Client: The target is an antibiotic biosynthesis monooxygenase from Alphaproteobacteria: MADDRGPVLILIEYRIAQRDRAAFLSALERLSHARRRDGAYSWGVTEDAADPEIIVEWFMVESWAEHLRQHRRVSHADADVQGEVRRFHLSDDGPTVRHFLAVHARHGQTDR

The starting minibinder is: MSESEERIEERIKILRERAKDKDGREYWRFVFVNDGNPIKEFRIYAESDSDKLIAEVTMSDGTTIQLEEVPPPEDQ

Predicted starting complex, target first:
Amino acid sequence: MADDRGPVLILIEYRIAQRDRAAFLSALERLSHARRRDGAYSWGVTEDAADPEIIVEWFMVESWAEHLRQHRRVSHADADVQGEVRRFHLSDDGPTVRHFLAVHARHGQTDR
Amino acid sequence: MSESEERIEERIKILRERAKDKDGREYWRFVFVNDGNPIKEFRIYAESDSDKLIAEVTMSDGTTIQLEEVPPPEDQ
């Protein structure tokens, strides 16, 4: 059965050269439309206060099952945009991706 | 600076910064203005006895959600 645990928070940390910042953010904005179409209901970008080359994309999806479907859809439908975004990242290892799953999620009511 | 670049720069005025809570625990604070977004802010903490990170998300209505870092999906 689908894993309906959630919500899930995804953080993606990029290191981006200052000269590429505008092009990177433009590509990332285009990627954000794919993430929202695929279920992300909160999306944002933050810059590290101490190191402006560090930019973090973050978004939430409703459940782990939804995240798995989103993950597969991105690799099918929007791989070109995702590839464009990732190519700005200053390491061949790719950006750091972290996933967080609610430990004690409130899915509405929890009466017992 | 073009209009497109100005719009993008407004989005990144939101910062990730290091902070400490009243008990001395260090965390990464993500603070942003996002009208209509259900999330107001979130914090990322490291647990002292593991490599696992903990997220605490504050919703726009003031409620909080605790999240635990999990492994990535295995469909690579």

Where do they meet?

Consultant: Across the target's sheet, including Trp58 and Phe100, along its strands around Glu47 and Leu101, and against neighbouring helices. All structures and outcomes here are model predictions, and real binding may differ.

Client: What does E9Y/Q76S do?

Consultant: Binder Glu9 forms a salt bridge with target Arg21, while Gln76 has no regular partner. The design is predicted to be neutral. Neither replacement holds a contact, so the bridge seems dispensable at this stage.

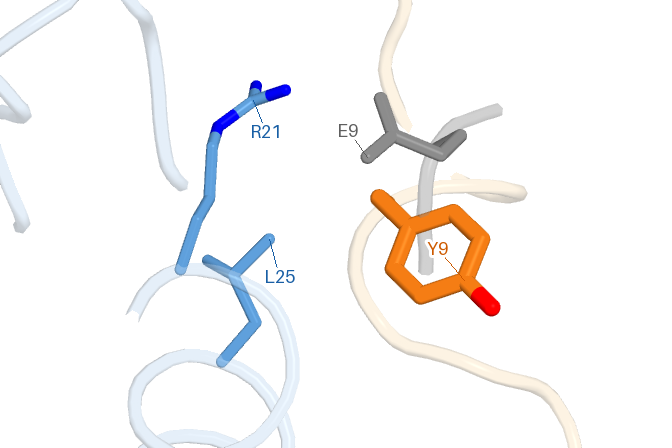
E9Y near target Arg21 and Leu25, with the old side chain gray, the new orange and the target blue. Throughout, dashed lines are the polar contacts of just the one model drawn; the discussion ignores those that don't recur across predictions.

Client: And I14G/D75F?

Consultant: Binder Ile14 rests on target Thr46 and makes a backbone hydrogen bond to Glu47; Asp75 pairs with target Arg72. This is expected to help, and becomes the incumbent, our running best. Gly14 bonds to the backbones of both target Val45 and Glu47, while Phe75 only grazes Arg72. Glycine may let the strands pair more closely, though either change could be responsible.

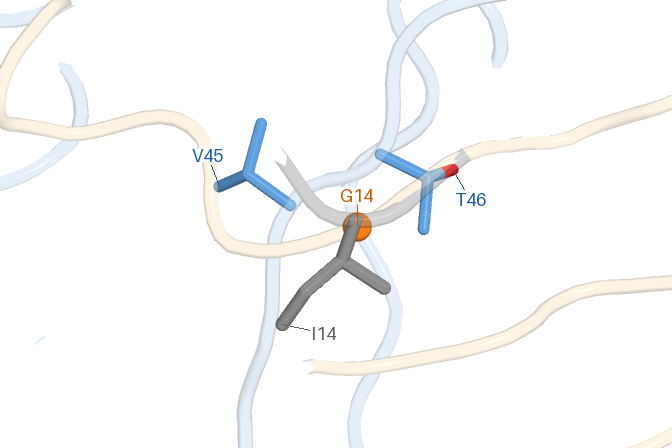
I14G beside target Val45 and Thr46.

Client: How about R11L/I12G on that incumbent?

Consultant: Binder Arg11 has no lasting contact, and Ile12 now just brushes target Val45. The prediction is neutral, so neither change is kept. Leu11 skims target Glu47 and Gly12 loses touch, so little seems gained or lost.

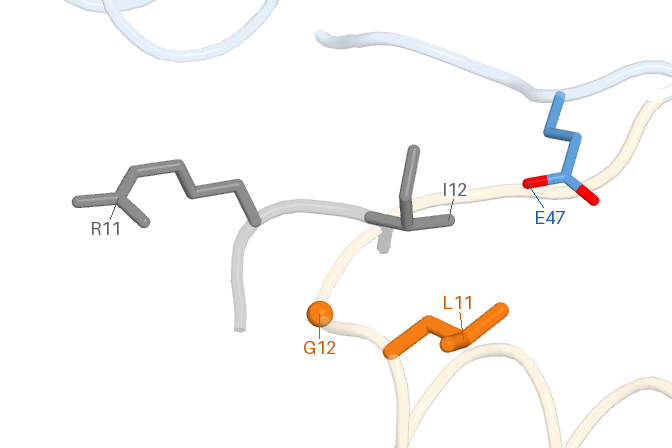
R11L/I12G near target Glu47, with the old binder laid onto the new pose.

Client: A55L/P72V?

Consultant: Binder Ala55 sits against target Phe100, and Pro72 grazes His99. This too is predicted to be neutral. Leu55 adds target Leu9 and Val72 settles against His99, but contacts with target Ser42, Met60 and Leu11 disappear, perhaps cancelling the gain.

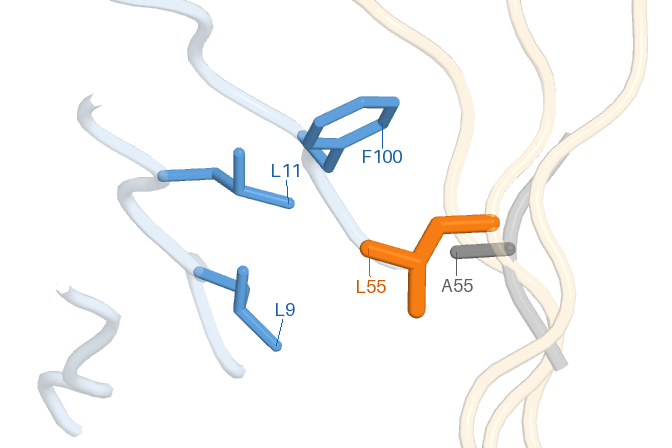
A55L among target Leu9, Leu11 and Phe100.

Client: What about Q66L/P73M?

Consultant: Binder Gln66 bonds to target Val103 through the backbone; Pro73 lies against target Trp64, Leu68 and His99. No difference is expected. Leu66 keeps the bond, while Met73 loses those contacts, suggesting that this part of the tail contributes little.

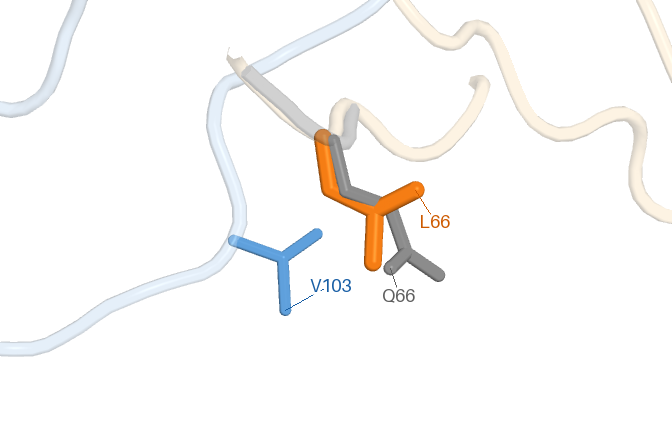
Q66L beside target Val103.

Client: R7L/E74D?

Consultant: Neither binder residue holds on to the target, and the pair is predicted to be neutral. Leu7 stays free and Asp74 only skims target Leu68, probably too little to matter.

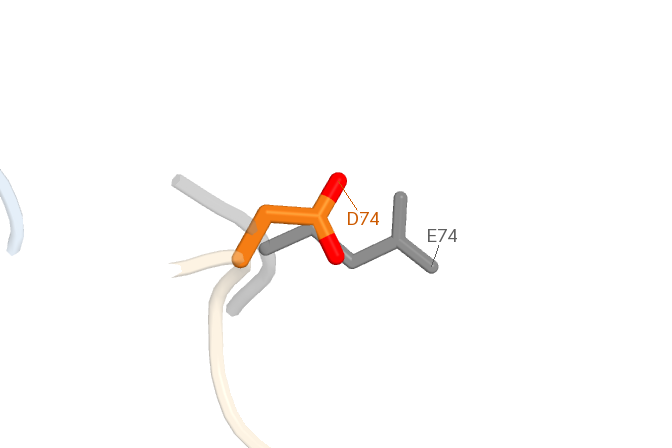
E74D, with no target residue close enough to draw.

Client: How does E9D/F42K fare?

Consultant: Binder Glu9 bridges to target Arg21, and Phe42 nestles among target Leu9, Leu11 and Trp58. The design is predicted to be deleterious. Asp9 loses the bridge and Lys42 loses target Leu11. Since E9Y gives up the bridge harmlessly, the likelier cause is a charge on that hydrophobic patch.

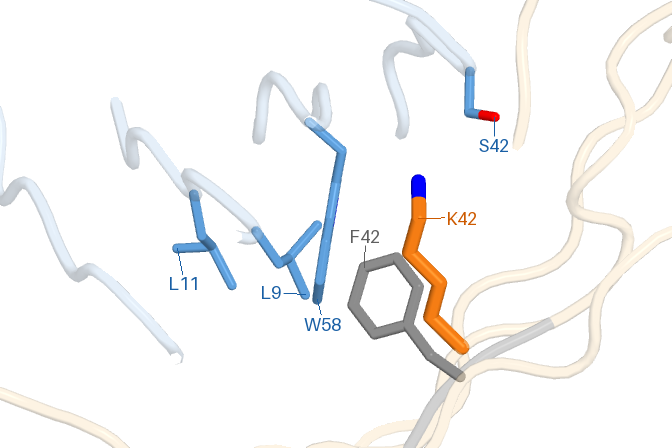
F42K among target Leu9, Leu11, Ser42 and Trp58.

Client: And R11L/L15V?

Consultant: Binder Arg11 lacks a partner, while Leu15 touches target Ala49. These changes are predicted to be beneficial, giving a new incumbent. Val15 keeps Ala49, and Leu11 now fits among target Leu25, Glu29, Trp43 and Val45. Binder Ile8 and Ile12 also gain contacts. Covering this largely nonpolar patch probably helps, but R11L/I12G is neutral, so leucine may need Ile12 or Val15 alongside it.

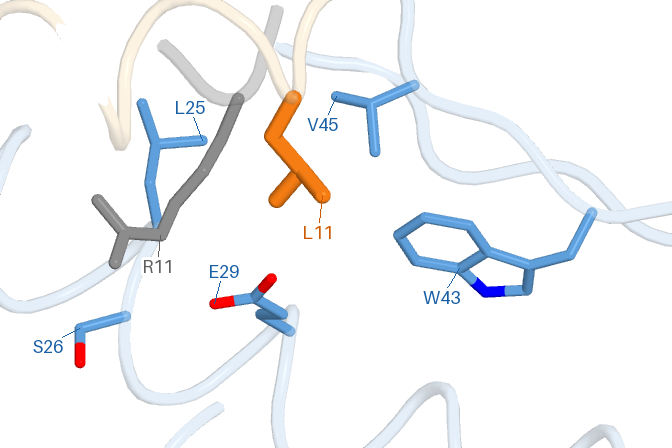
R11L among target Leu25, Ser26, Glu29, Trp43 and Val45.

Client: What of I8M/A55R?

Consultant: Binder Ile8 lies along target Ala22, Leu25, Ser26 and Glu29; Ala55 meets target Phe100. This is expected to hurt badly. Met8 retains only Leu25 and Ser26. Arg55 still touches Phe100 but approaches target Arg98, and binder Leu53 loses both. With leucine tolerated at 55, charge repulsion is a plausible cause, though Met8 may share the blame.

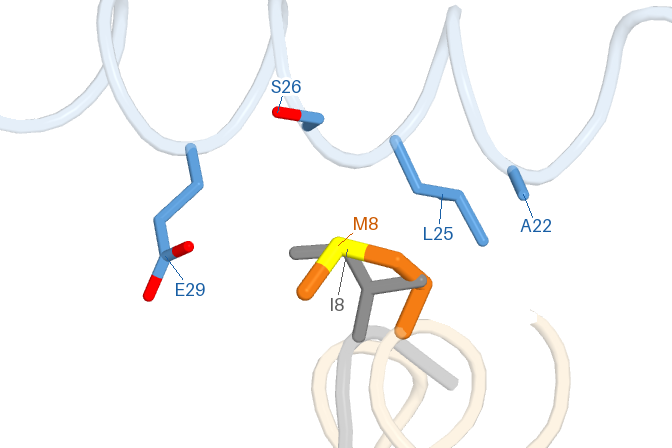
I8M beside target Ala22, Leu25, Ser26 and Glu29.

Client: I39V/E68Q?

Consultant: Binder Ile39 touches target Trp58 and Met60. Glu68 bonds to target Leu101's backbone and leans on Val103. The predicted effect is neutral. Val39 keeps Trp58 and Gln68 keeps the bond, so the lost Met60 and Val103 contacts look peripheral.

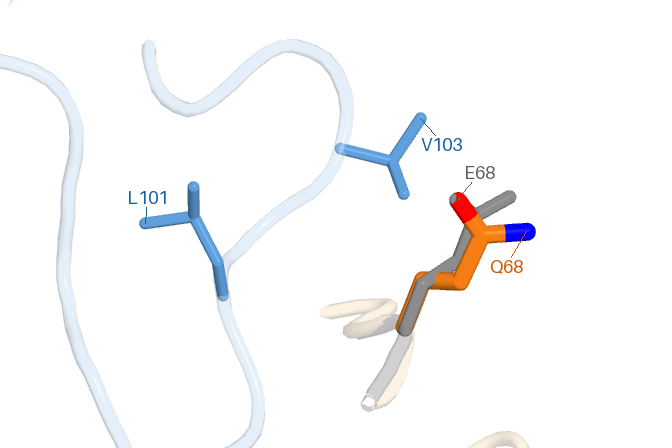
E68Q beside target Leu101 and Val103.

Client: How about E9M/L11F?

Consultant: Binder Glu9 pairs with target Arg21, and Leu11 covers target Leu25, Glu29, Trp43 and Val45. The model expects this to hurt. Met9 loses its partner and Phe11 keeps only Glu29, suggesting the ring fits poorly between the target's helix and sheet.

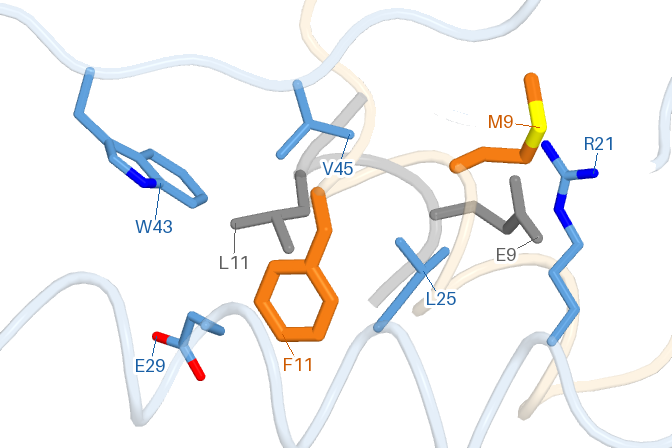
E9M/L11F near target Arg21, Leu25, Glu29, Trp43 and Val45.

Client: R16Y/F30L?

Consultant: Binder Arg16 forms salt bridges with target Glu13 and Asp48, touches Val56, and bonds to the backbones of Glu47 and Ala49. Binder Phe30 covers target Thr46 and Val56. The pair is predicted to be deleterious. Tyr16 keeps the backbone bonds but cannot form the bridges, and Leu30 trades its partners for target Trp58. Either loss could matter.

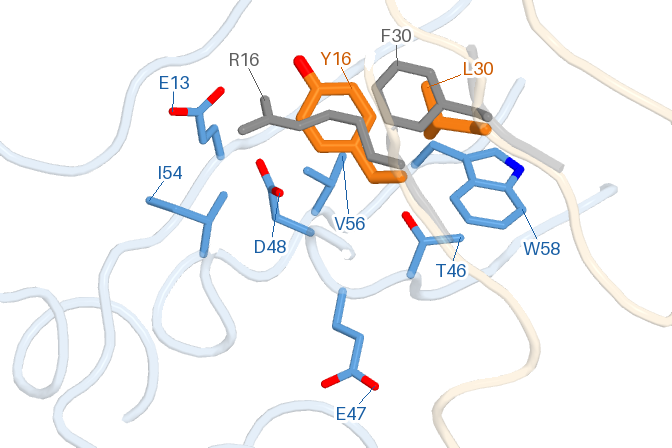
R16Y/F30L near target Glu13, Thr46, Glu47, Asp48, Ile54, Val56 and Trp58.

Client: And R16L/L67N?

Consultant: Binder Arg16 makes those same contacts, and Leu67 rests on target Phe100, Leu101 and Ala102. The prediction is strongly deleterious. Leu16 loses both bridges and target Val56, while Asn67 keeps its neighbours but puts a polar amide against them. Both replacements of Arg16 probably leave the acidic pair wanting a positive charge, though neither comes alone.

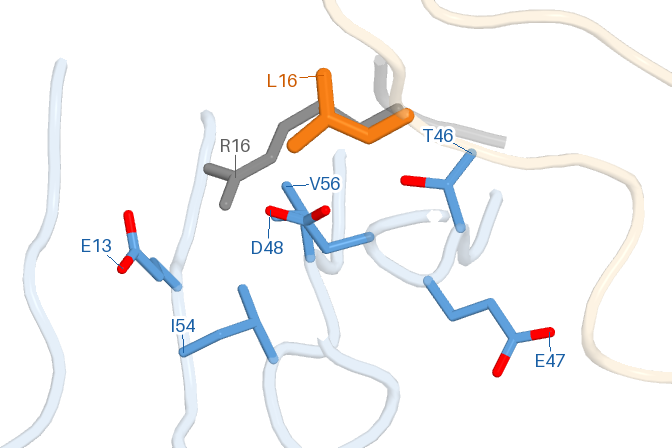
R16L near target Glu13, Thr46, Glu47, Asp48, Ile54 and Val56.

Client: What does L11F/K13A do?

Consultant: Binder Leu11 fills the patch around target Leu25 and Trp43, and Lys13 bonds to target Val45's backbone. This is expected to hurt. Phe11 loses target Leu25 and Val45, Ala13 lacks the bond, and binder Ile8, Glu9 and Ile12 shed contacts. As with E9M/L11F, the ring may be too bulky.

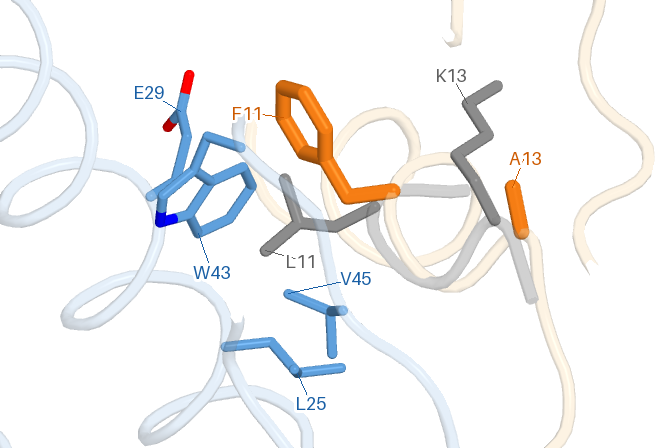
L11F/K13A near target Leu25, Glu29, Trp43 and Val45.

Client: E10R/Q66V?

Consultant: Binder Glu10 has no regular partner; Gln66 touches target Val103 and bonds to its backbone. The design is predicted to be beneficial and becomes the incumbent. Arg10 remains free, Val66 keeps only the bond, and binder Leu67 gains target Val8. These contacts explain little. Valine favors strands more than the leucine tried there, so it may steady the pairing, but Arg10 could also contribute.

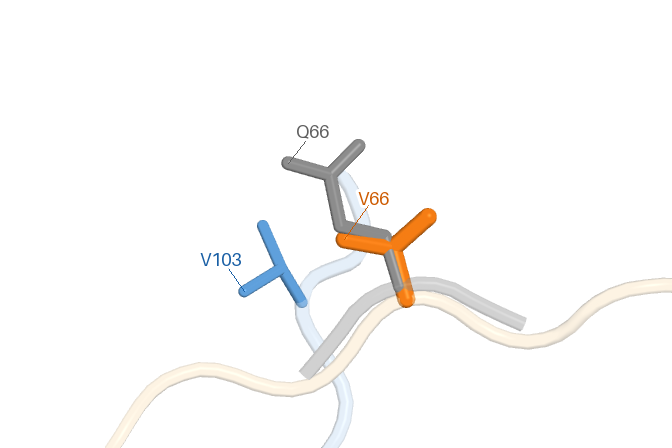
Q66V beside target Val103.

Client: T64V/E74N?

Consultant: Neither binder residue makes a lasting contact. The changes are expected to be neutral. Their replacements also stay free, so both positions probably lie outside the working interface.

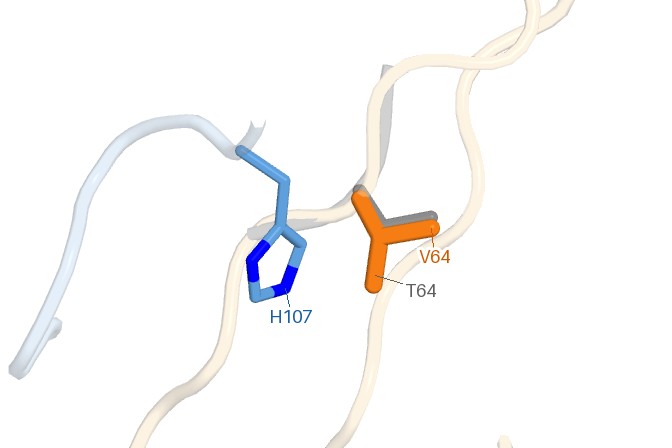
T64V near target His107.

Client: How does I12M/P72T fare?

Consultant: Binder Ile12 now spans target Leu25, Val45, Thr46 and Glu47, while Pro72 brushes target His99. This is predicted to be deleterious. Thr72 rests on His99, but Met12 keeps only Val45, and binder Glu9 loses its bridge. Position 12 tolerates glycine while loosely engaged; now that it is well seated, isoleucine's shape seems to matter.

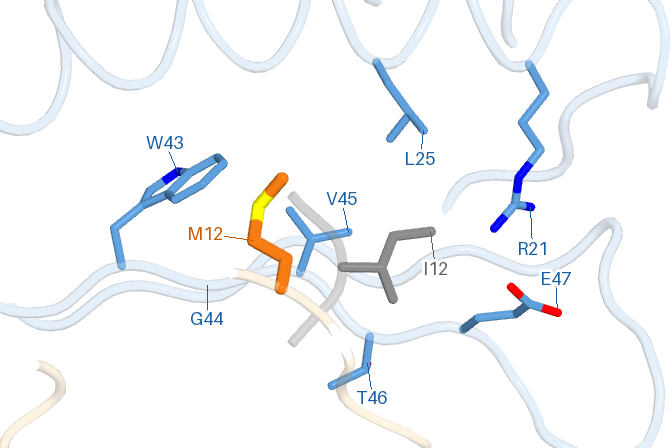
I12M near target Arg21, Leu25, Trp43, Gly44, Val45, Thr46 and Glu47.

Client: Which design is best overall?

Consultant: The incumbent carrying E10R/R11L/I14G/L15V/Q66V/D75F, predicted to be far better than the start, with a confidently modelled interface: MSESEERIERLIKGVRERAKDKDGREYWRFVFVNDGNPIKEFRIYAESDSDKLIAEVTMSDGTTIVLEEVPPPEFQ

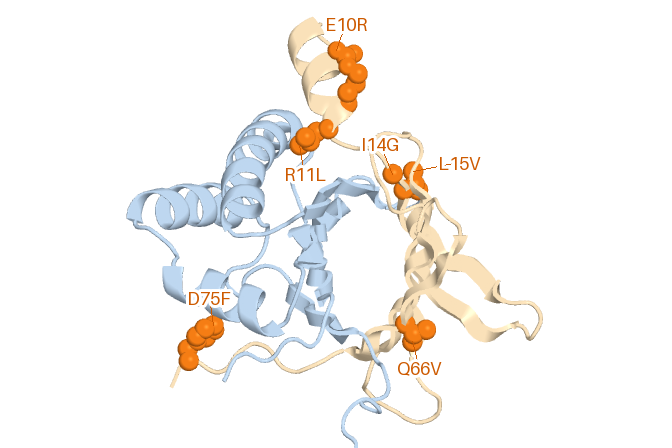
The final complex, with the target pale blue, the binder pale orange and changed side chains as orange spheres.

Client: So what does this target want?

Consultant: The predictions favor backbone pairing on both sides of its sheet: binder residues 13 to 16 along target Val45 to Ala49, and 66 to 70 along target His99 to Val103. Glycine at 14 and valine at 15 and 66 appear to suit those strands.

They also favor branched aliphatic side chains at binder 8, 11 and 12 around target Leu25 and Val45, and arginine at 16 facing target Glu13 and Asp48. Over the sheet, they favor phenylalanine at binder 30 and 42, and leucine at 67 against target Phe100.

They disfavor phenylalanine at binder 11, methionine at 8 or 12, positive charge at 42 or 55, and asparagine at 67, while the tail looks tolerant. Because every design pairs two changes, each preference remains an inference.